# Fitting a nanobody to the helical face of profilin

The nanobody covers a mostly helical surface on profilin, an actin-binding protein, here from Heteroscleromorpha sponges. A helix near each end of the target chain and a short loop form the site, which mixes nonpolar and charged side chains.

Target sequence: MSISKKEKWQRYVDDALLKTEQVTMAAIHGLDGEAWATSDGFNVTTEQVAKLVTCITGDTTTLKKSGIKVGNRSYILLRDDPGRSVYGRKGADSGVCVVKTKRALLIGVYGVGVQPGNCNAVMEKMADYLIEHGL

Starting nanobody: QVQLVESGGGLVRPGGSLRLSCAASGSISGFWLLGWYRQAPGKQRELVARIFGESITNYADSVKGRFTISRDNAKNAVYLQMNSLKPEDTAVYYCNALDLPGDLEDYWGQGTQVTVSS

Backbone model:
Amino acid sequence: MSISKKEKWQRYVDDALLKTEQVTMAAIHGLDGEAWATSDGFNVTTEQVAKLVTCITGDTTTLKKSGIKVGNRSYILLRDDPGRSVYGRKGADSGVCVVKTKRALLIGVYGVGVQPGNCNAVMEKMADYLIEHGL
Amino acid sequence: QVQLVESGGGLVRPGGSLRLSCAASGSISGFWLLGWYRQAPGKQRELVARIFGESITNYADSVKGRFTISRDNAKNAVYLQMNSLKPEDTAVYYCNALDLPGDLEDYWGQGTQVTVSS
Repeated sequence: MSISKKEKWQRYVDDALLKTEQVTMAAIHGLDGEAWATSDGFNVTTEQVAKLVTCITGDTTTLKKSGIKVGNRSYILLRDDPGRSVYGRKGADSGVCVVKTKRALLIGVYGVGVQPGNCNAVMEKMADYLIEHGL
Repeated sequence: QVQLVESGGGLVRPGGSLRLSCAASGSISGFWLLGWYRQAPGKQRELVARIFGESITNYADSVKGRFTISRDNAKNAVYLQMNSLKPEDTAVYYCNALDLPGDLEDYWGQGTQVTVSS
């Protein structure tokens, strides 16, 4: 029996992103909003993904006002890299990294005990890997 | 296919030091995660130290401040410097490498015994 597409993507979340211990919760969605994998309790909606994709590929002005919303979490927009990523913060020790590849949107959050730069580095390296492989 | 071979284990008194080495038969620069795990008799294998990229590290609480993981891509090697060793550090130590997607394979070494005893 072959591993299902969903099981394969779930290993990227569990064994690659979360196992680094620099990403507290993560999700991978197709650019159409479909969830490919998510960590337990991290419920990013299709509508949230659609907004993030639109903002990353276009203009982040809306995110400056509304914040970055993923599941039941909201973060202040800290910076963006046009066409690629947006980064958000909540308080002194929590944040979010959203990175777009050719086919997917990668979403990772971190909390207490994690340096923001480390979460960002893990998420960005996963995105580079996926882009290199046509995803 | 990459092979991992641990060395540097042995018998040491409490308070002593050991340096474990993990030699890879191929390049380690492409691995997603590199790490050391240990297993004592009758216990589950547990994480000791993990490194992502060049400098992003995690340590088990029981070894923080005493153990240091490092890598040398030119030598295709991973190291674990173990200082201030305690009897509870006695275990077989395993090198681990995670290769990302396509194969989703973990590579494991055969293990090296570390015994901390009076």

All structures here are models, so read every effect on binding as a prediction, not a measurement. Each variant is built on the template, the best design so far. Substituted residues belong to the binder, and the residues they touch belong to profilin. Numbering is sequential along each chain.

## The CDR2 and CDR3 loops

Problem: Binder N58 touches target E21 and hydrogen-bonds to Q22, while P101 rests on Y129. What follows from N to R at position 58 and P to K at position 101?

Solution: The variant is predicted to bind far more weakly, and the template stays. The nanobody docks differently, with R58 pairing with D15 and touching K19, and K101 against H133. These contacts apparently cannot replace the original fit.

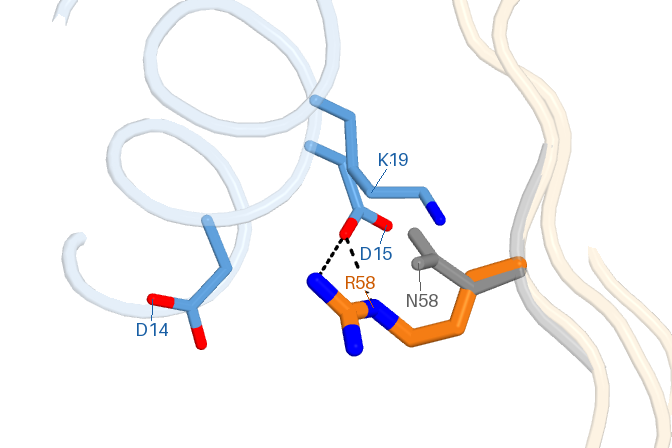
N to R at position 58 near target D14, D15 and K19, with the old binder overlaid on the new pose (old side chain gray, new orange, target blue). The close-ups each come from a single predicted structure, whose polar contacts are dashed; only those that persist from model to model count as bonds in the text.

Problem: G53 grazes target K125, and L104 lies against R11 and Y12. What about G to N at position 53 with L to I at position 104?

Solution: The pair comes out ahead in the prediction and becomes the template. Both positions keep their contacts, and binder G102 gains a backbone hydrogen bond to Y12. CDR3 may sit better, though either substitution could be responsible.

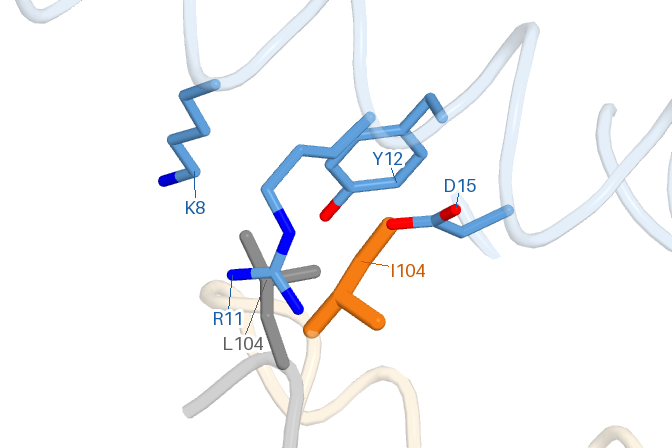
L to I at position 104, with target K8, R11, Y12 and D15.

## Between the helices

Problem: W32 contacts target A16, K125 and M126 and hydrogen-bonds to the A16 backbone, while the G102 backbone bonds to K8 and Y12. How do W to Y at position 32 and G to V at position 102 fare?

Solution: The calculation disfavors them, so the template holds. In a different pose, Y32 only brushes Y12, and V102 hardly reaches K8. Tyrosine may bridge the helices less well, or valine may restrict a turn that glycine allows.

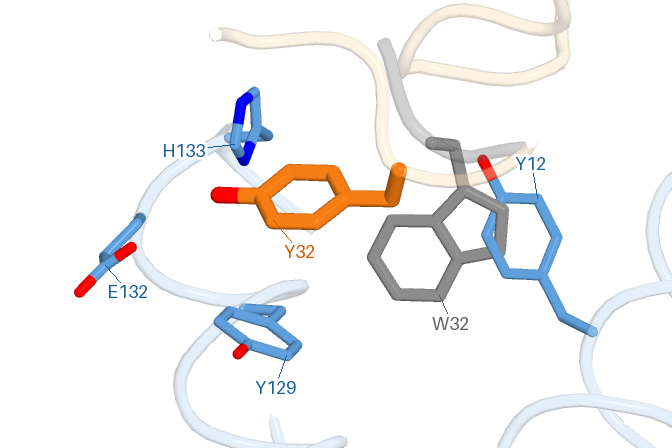
W to Y at position 32 near target Y12, Y129, E132 and H133, with the old binder overlaid on the new pose.

## The CDR2 side

Problem: I56 sits against target Q22 and N118, and N58 against E21. What happens with I to L at position 56 and N to Y at position 58?

Solution: This much poorer predicted binder is dropped. Both positions keep their partners and binder L98 gains contact with D15, so the contacts do not explain the loss.

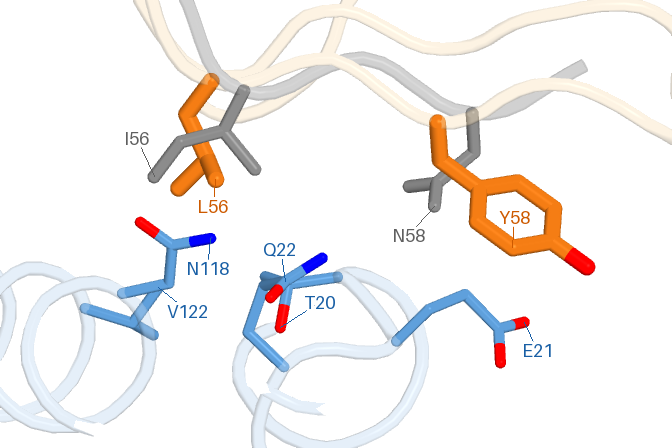
I to L at position 56 and N to Y at position 58, with target E21, Q22 and N118.

Problem: F52 covers target V122 and K125, and N53 skims K125. What do F to P at position 52 and N to L at position 53 do?

Solution: They are predicted to weaken binding greatly and are discarded. The pose shifts, putting P52 on T20 and L53 on A121 and K125. Binder R50 loses its salt bridge to E21, while D106 gains one to R11. Removing the ring plausibly costs nonpolar packing.

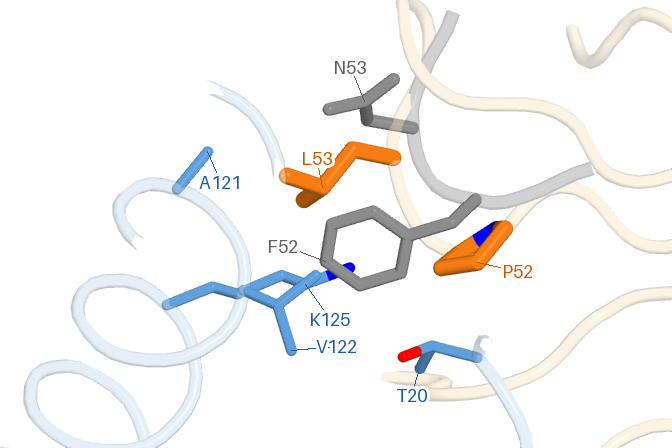
F to P at position 52 and N to L at position 53, with target T20, A121, V122 and K125.

Problem: With F52 on target V122 and K125, and I104 on R11 and Y12, how do F to V at position 52 and I to F at position 104 compare?

Solution: They come out far behind in the prediction, leaving the template unchanged. V52 meets T20, and F104 adds K8 but loses the backbone hydrogen bond to R11. The binder's R50 salt bridge and G102 bond to Y12 also go. Valine, like proline, may be too short to reach V122, although F104 could share the blame.

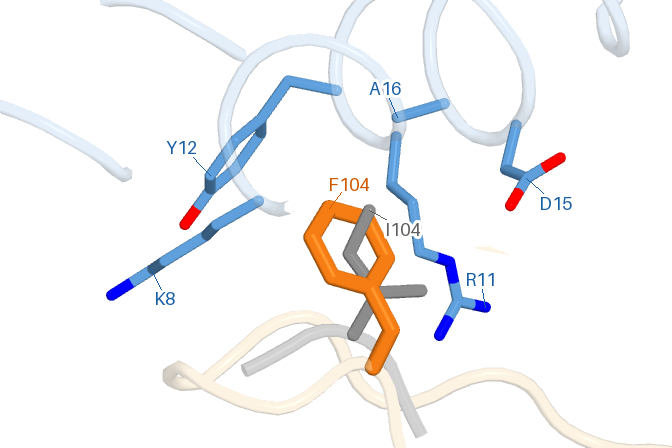
I to F at position 104, with target K8, R11 and Y12.

## The rim around target K8 and Y129

Problem: G30 has no steady contact, and D103 forms a salt bridge with target K8. What comes of G to S at position 30 and D to E at position 103?

Solution: The variant is predicted to bind more tightly and is the new template. The S30 backbone hydrogen-bonds to Y129, while E103 has no lasting partner. An exposed salt bridge may be worth little, since water competes for both charges.

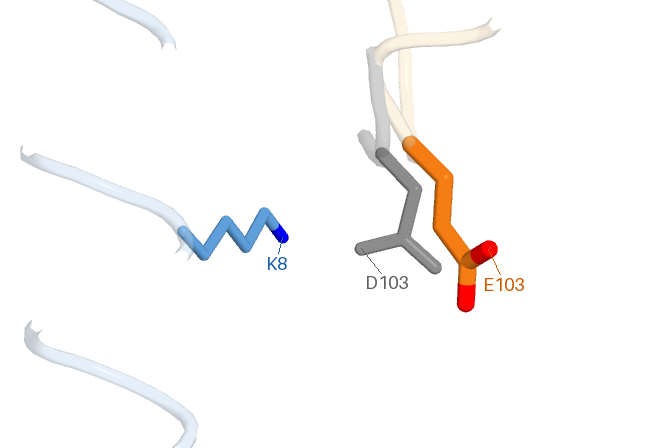
D to E at position 103, with target K8.

Problem: F31 lightly touches target Y129, and P101 now rests on H133. What is the effect of F to L at position 31 and P to R at position 101?

Solution: The calculation favors the pair, and both carry forward. L31 makes no steady contact, but the R101 backbone bonds to Y129 and binder L100 gains contact with A16. Replacing proline frees the backbone, which may matter more than the added charge.

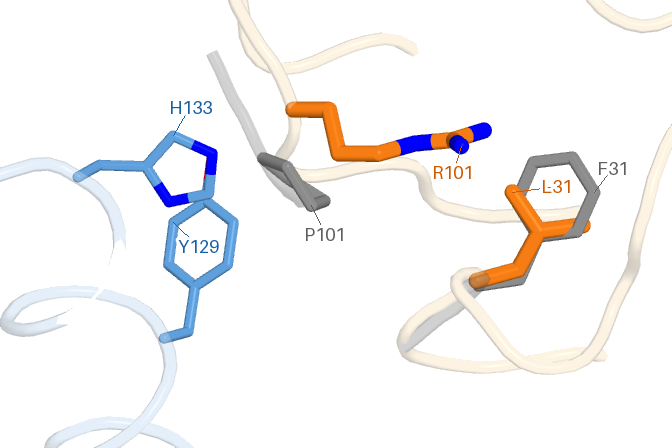
P to R at position 101 and F to L at position 31, with target Y129 and H133.

## The center and target K19

Problem: W32 spans target A16, K125 and M126, and L100 contacts Y12, A16, M126 and Y129. What about W to V at position 32 with L to Q at position 100?

Solution: Predicted binding is far weaker, and the template stands. No reliable pose emerges. Shrinking one side chain and making the other polar probably undermines the nonpolar core.

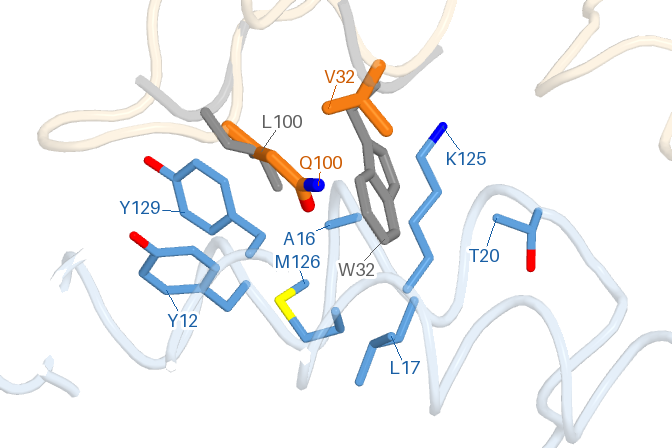
L to Q at position 100 and W to V at position 32, overlaid on the template's pose near target Y12, A16, M126 and Y129.

Problem: R50 lies along target K19 and hydrogen-bonds to its backbone despite their like charges, while R101 bonds to Y129. How do R to F at position 50 and R to K at position 101 fare?

Solution: They are strongly disfavored by the calculation and set aside. The model cannot place the binder with confidence. Phenylalanine cannot donate arginine's hydrogen bond, which may contribute.

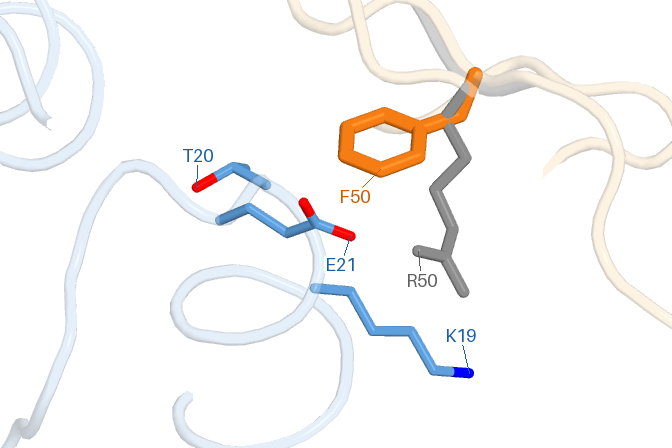
R to F at position 50, overlaid on the template's pose near target K19, T20 and E21.

Problem: Given R50 on target K19 and F52 on V122 and K125, what follows from R to K at position 50 and F to K at position 52?

Solution: The result is a far poorer predicted binder and is not kept. Its docking is uncertain. Lysines near target K19 and K125 may bring repulsion without arginine's bonding geometry or the ring's packing.

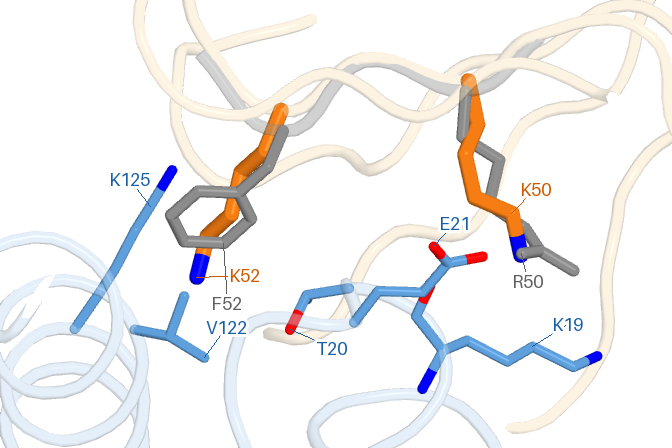
R to K at position 50 and F to K at position 52, overlaid on the template's pose near target K19, V122 and K125.

## Along the N-terminal helix

Problem: L33 touches target T20, and D106 forms a salt bridge with R11. What do L to I at position 33 and D to G at position 106 do?

Solution: They are predicted to weaken binding, so the template remains. I33 moves to K19, G106 has no steady partner, and binder L100 leaves A16. Binder R50 regains its bridge to E21, apparently too little to offset those losses.

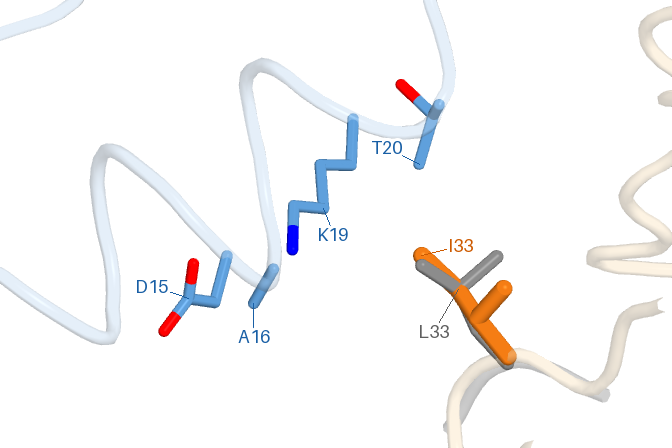
L to I at position 33, with target D15, A16, K19 and T20.

Problem: N53 now lacks a steady contact, while I104 lies against target K8, R11 and Y12. What happens with N to G at position 53 and I to L at position 104?

Solution: Restoring these starting residues comes out far behind in the prediction, so N53 and I104 stay. No dependable pose is found. Isoleucine's branching may suit this helix, or asparagine may steady CDR2.

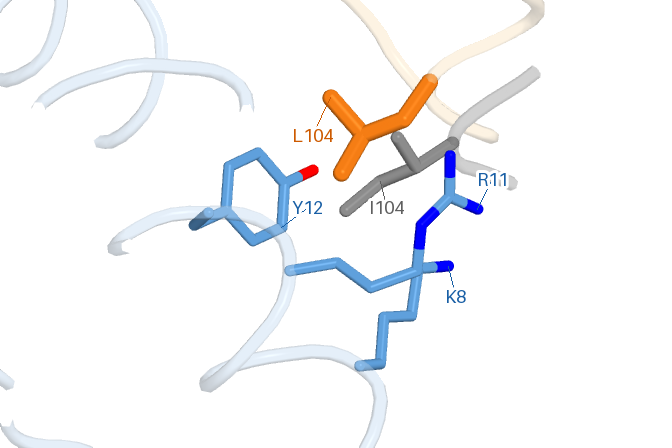
I to L at position 104, with target K8, R11 and Y12.

Problem: I56 meets target Q22 and N118, and I104 meets K8, R11 and Y12. How about I to N at position 56 with I to D at position 104?

Solution: Much weaker binding is predicted, and both isoleucines stay. The pose is unresolved. Although K8 and R11 are positive, their long carbon chains and Y12 may prefer a nonpolar neighbor, and position 56 may lose packing too.

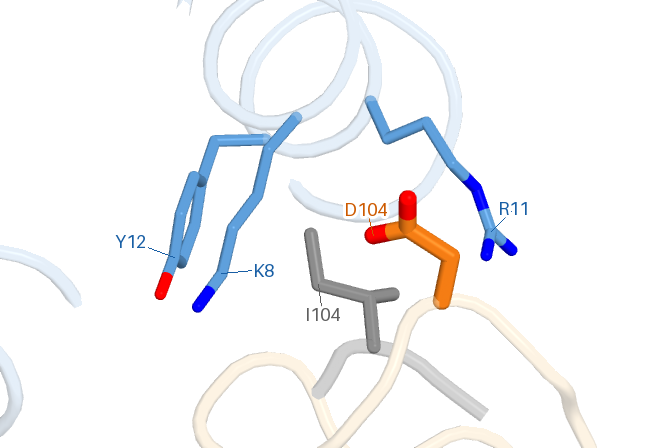
I to D at position 104, overlaid on the template's pose near target K8, R11 and Y12.

Problem: L98 rests on target D15 and A16, and the R101 backbone bonds to Y129. What comes of L to G at position 98 and R to K at position 101?

Solution: The calculation heavily disfavors this variant, and it is dropped. In a shifted pose, G98 loses contact, K101 only grazes Y129, and binder L100 leaves A16. L98 may brace CDR3, though the lysine could also contribute.

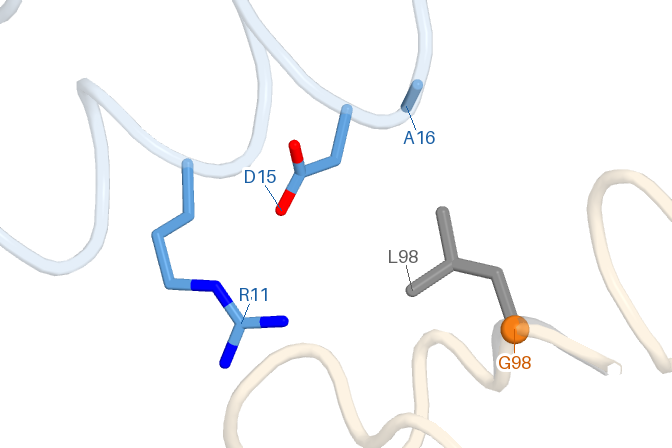
L to G at position 98, with target R11, D15 and A16.

Problem: L33 contacts target T20, and the G102 backbone bonds to K8. What follows from L to A at position 33 and G to N at position 102?

Solution: The variant is predicted to bind more weakly and is not adopted. A33 loses contact, and N102 merely brushes K8 and H133. Binder F52 leaves V122 and K125 for K19, suggesting that L33 helps position the ring.

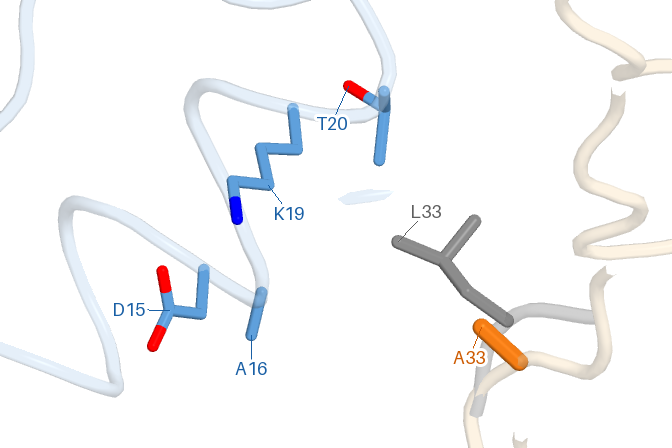
L to A at position 33, with target D15, A16, K19 and T20.

## The whole interface

The best design overall: QVQLVESGGGLVRPGGSLRLSCAASGSISSLWLLGWYRQAPGKQRELVARIFNESITNYADSVKGRFTISRDNAKNAVYLQMNSLKPEDTAVYYCNALDLRGEIEDYWGQGTQVTVSS

It carries S30, L31, N53, R101, E103 and I104, has a confidently modeled interface, and is predicted to bind far more tightly than the start.

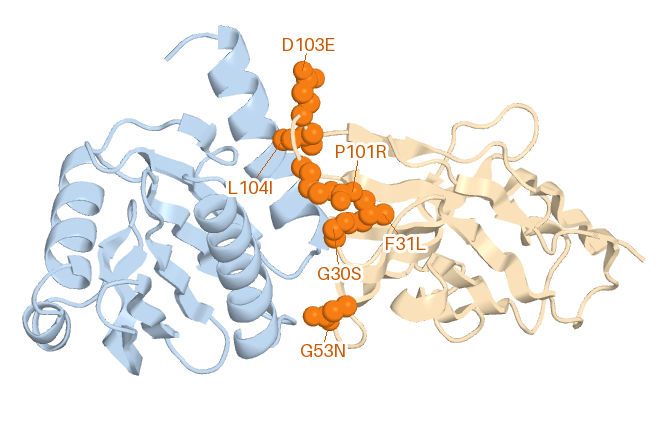
The final complex, with profilin pale blue, the binder pale orange and substituted side chains as orange spheres.

Because the substitutions come in pairs, preferences at single positions are inferences. The predictions favor large nonpolar binder residues across the helices: W32 and L100 around target A16 and M126, F52 on V122 and K125, L98 on D15 and A16, and I104 on K8, R11 and Y12. Binder L33 and I56 extend this packing toward the target loop.

Around that core, they favor binder R50 and N58 bonding to the target backbone, D106 pairing with target R11, and backbone hydrogen bonds from binder R101 and a flexible G102. They disfavor shrinking the core residues, making them polar, or trading their packing for a charge, even one that looks complementary.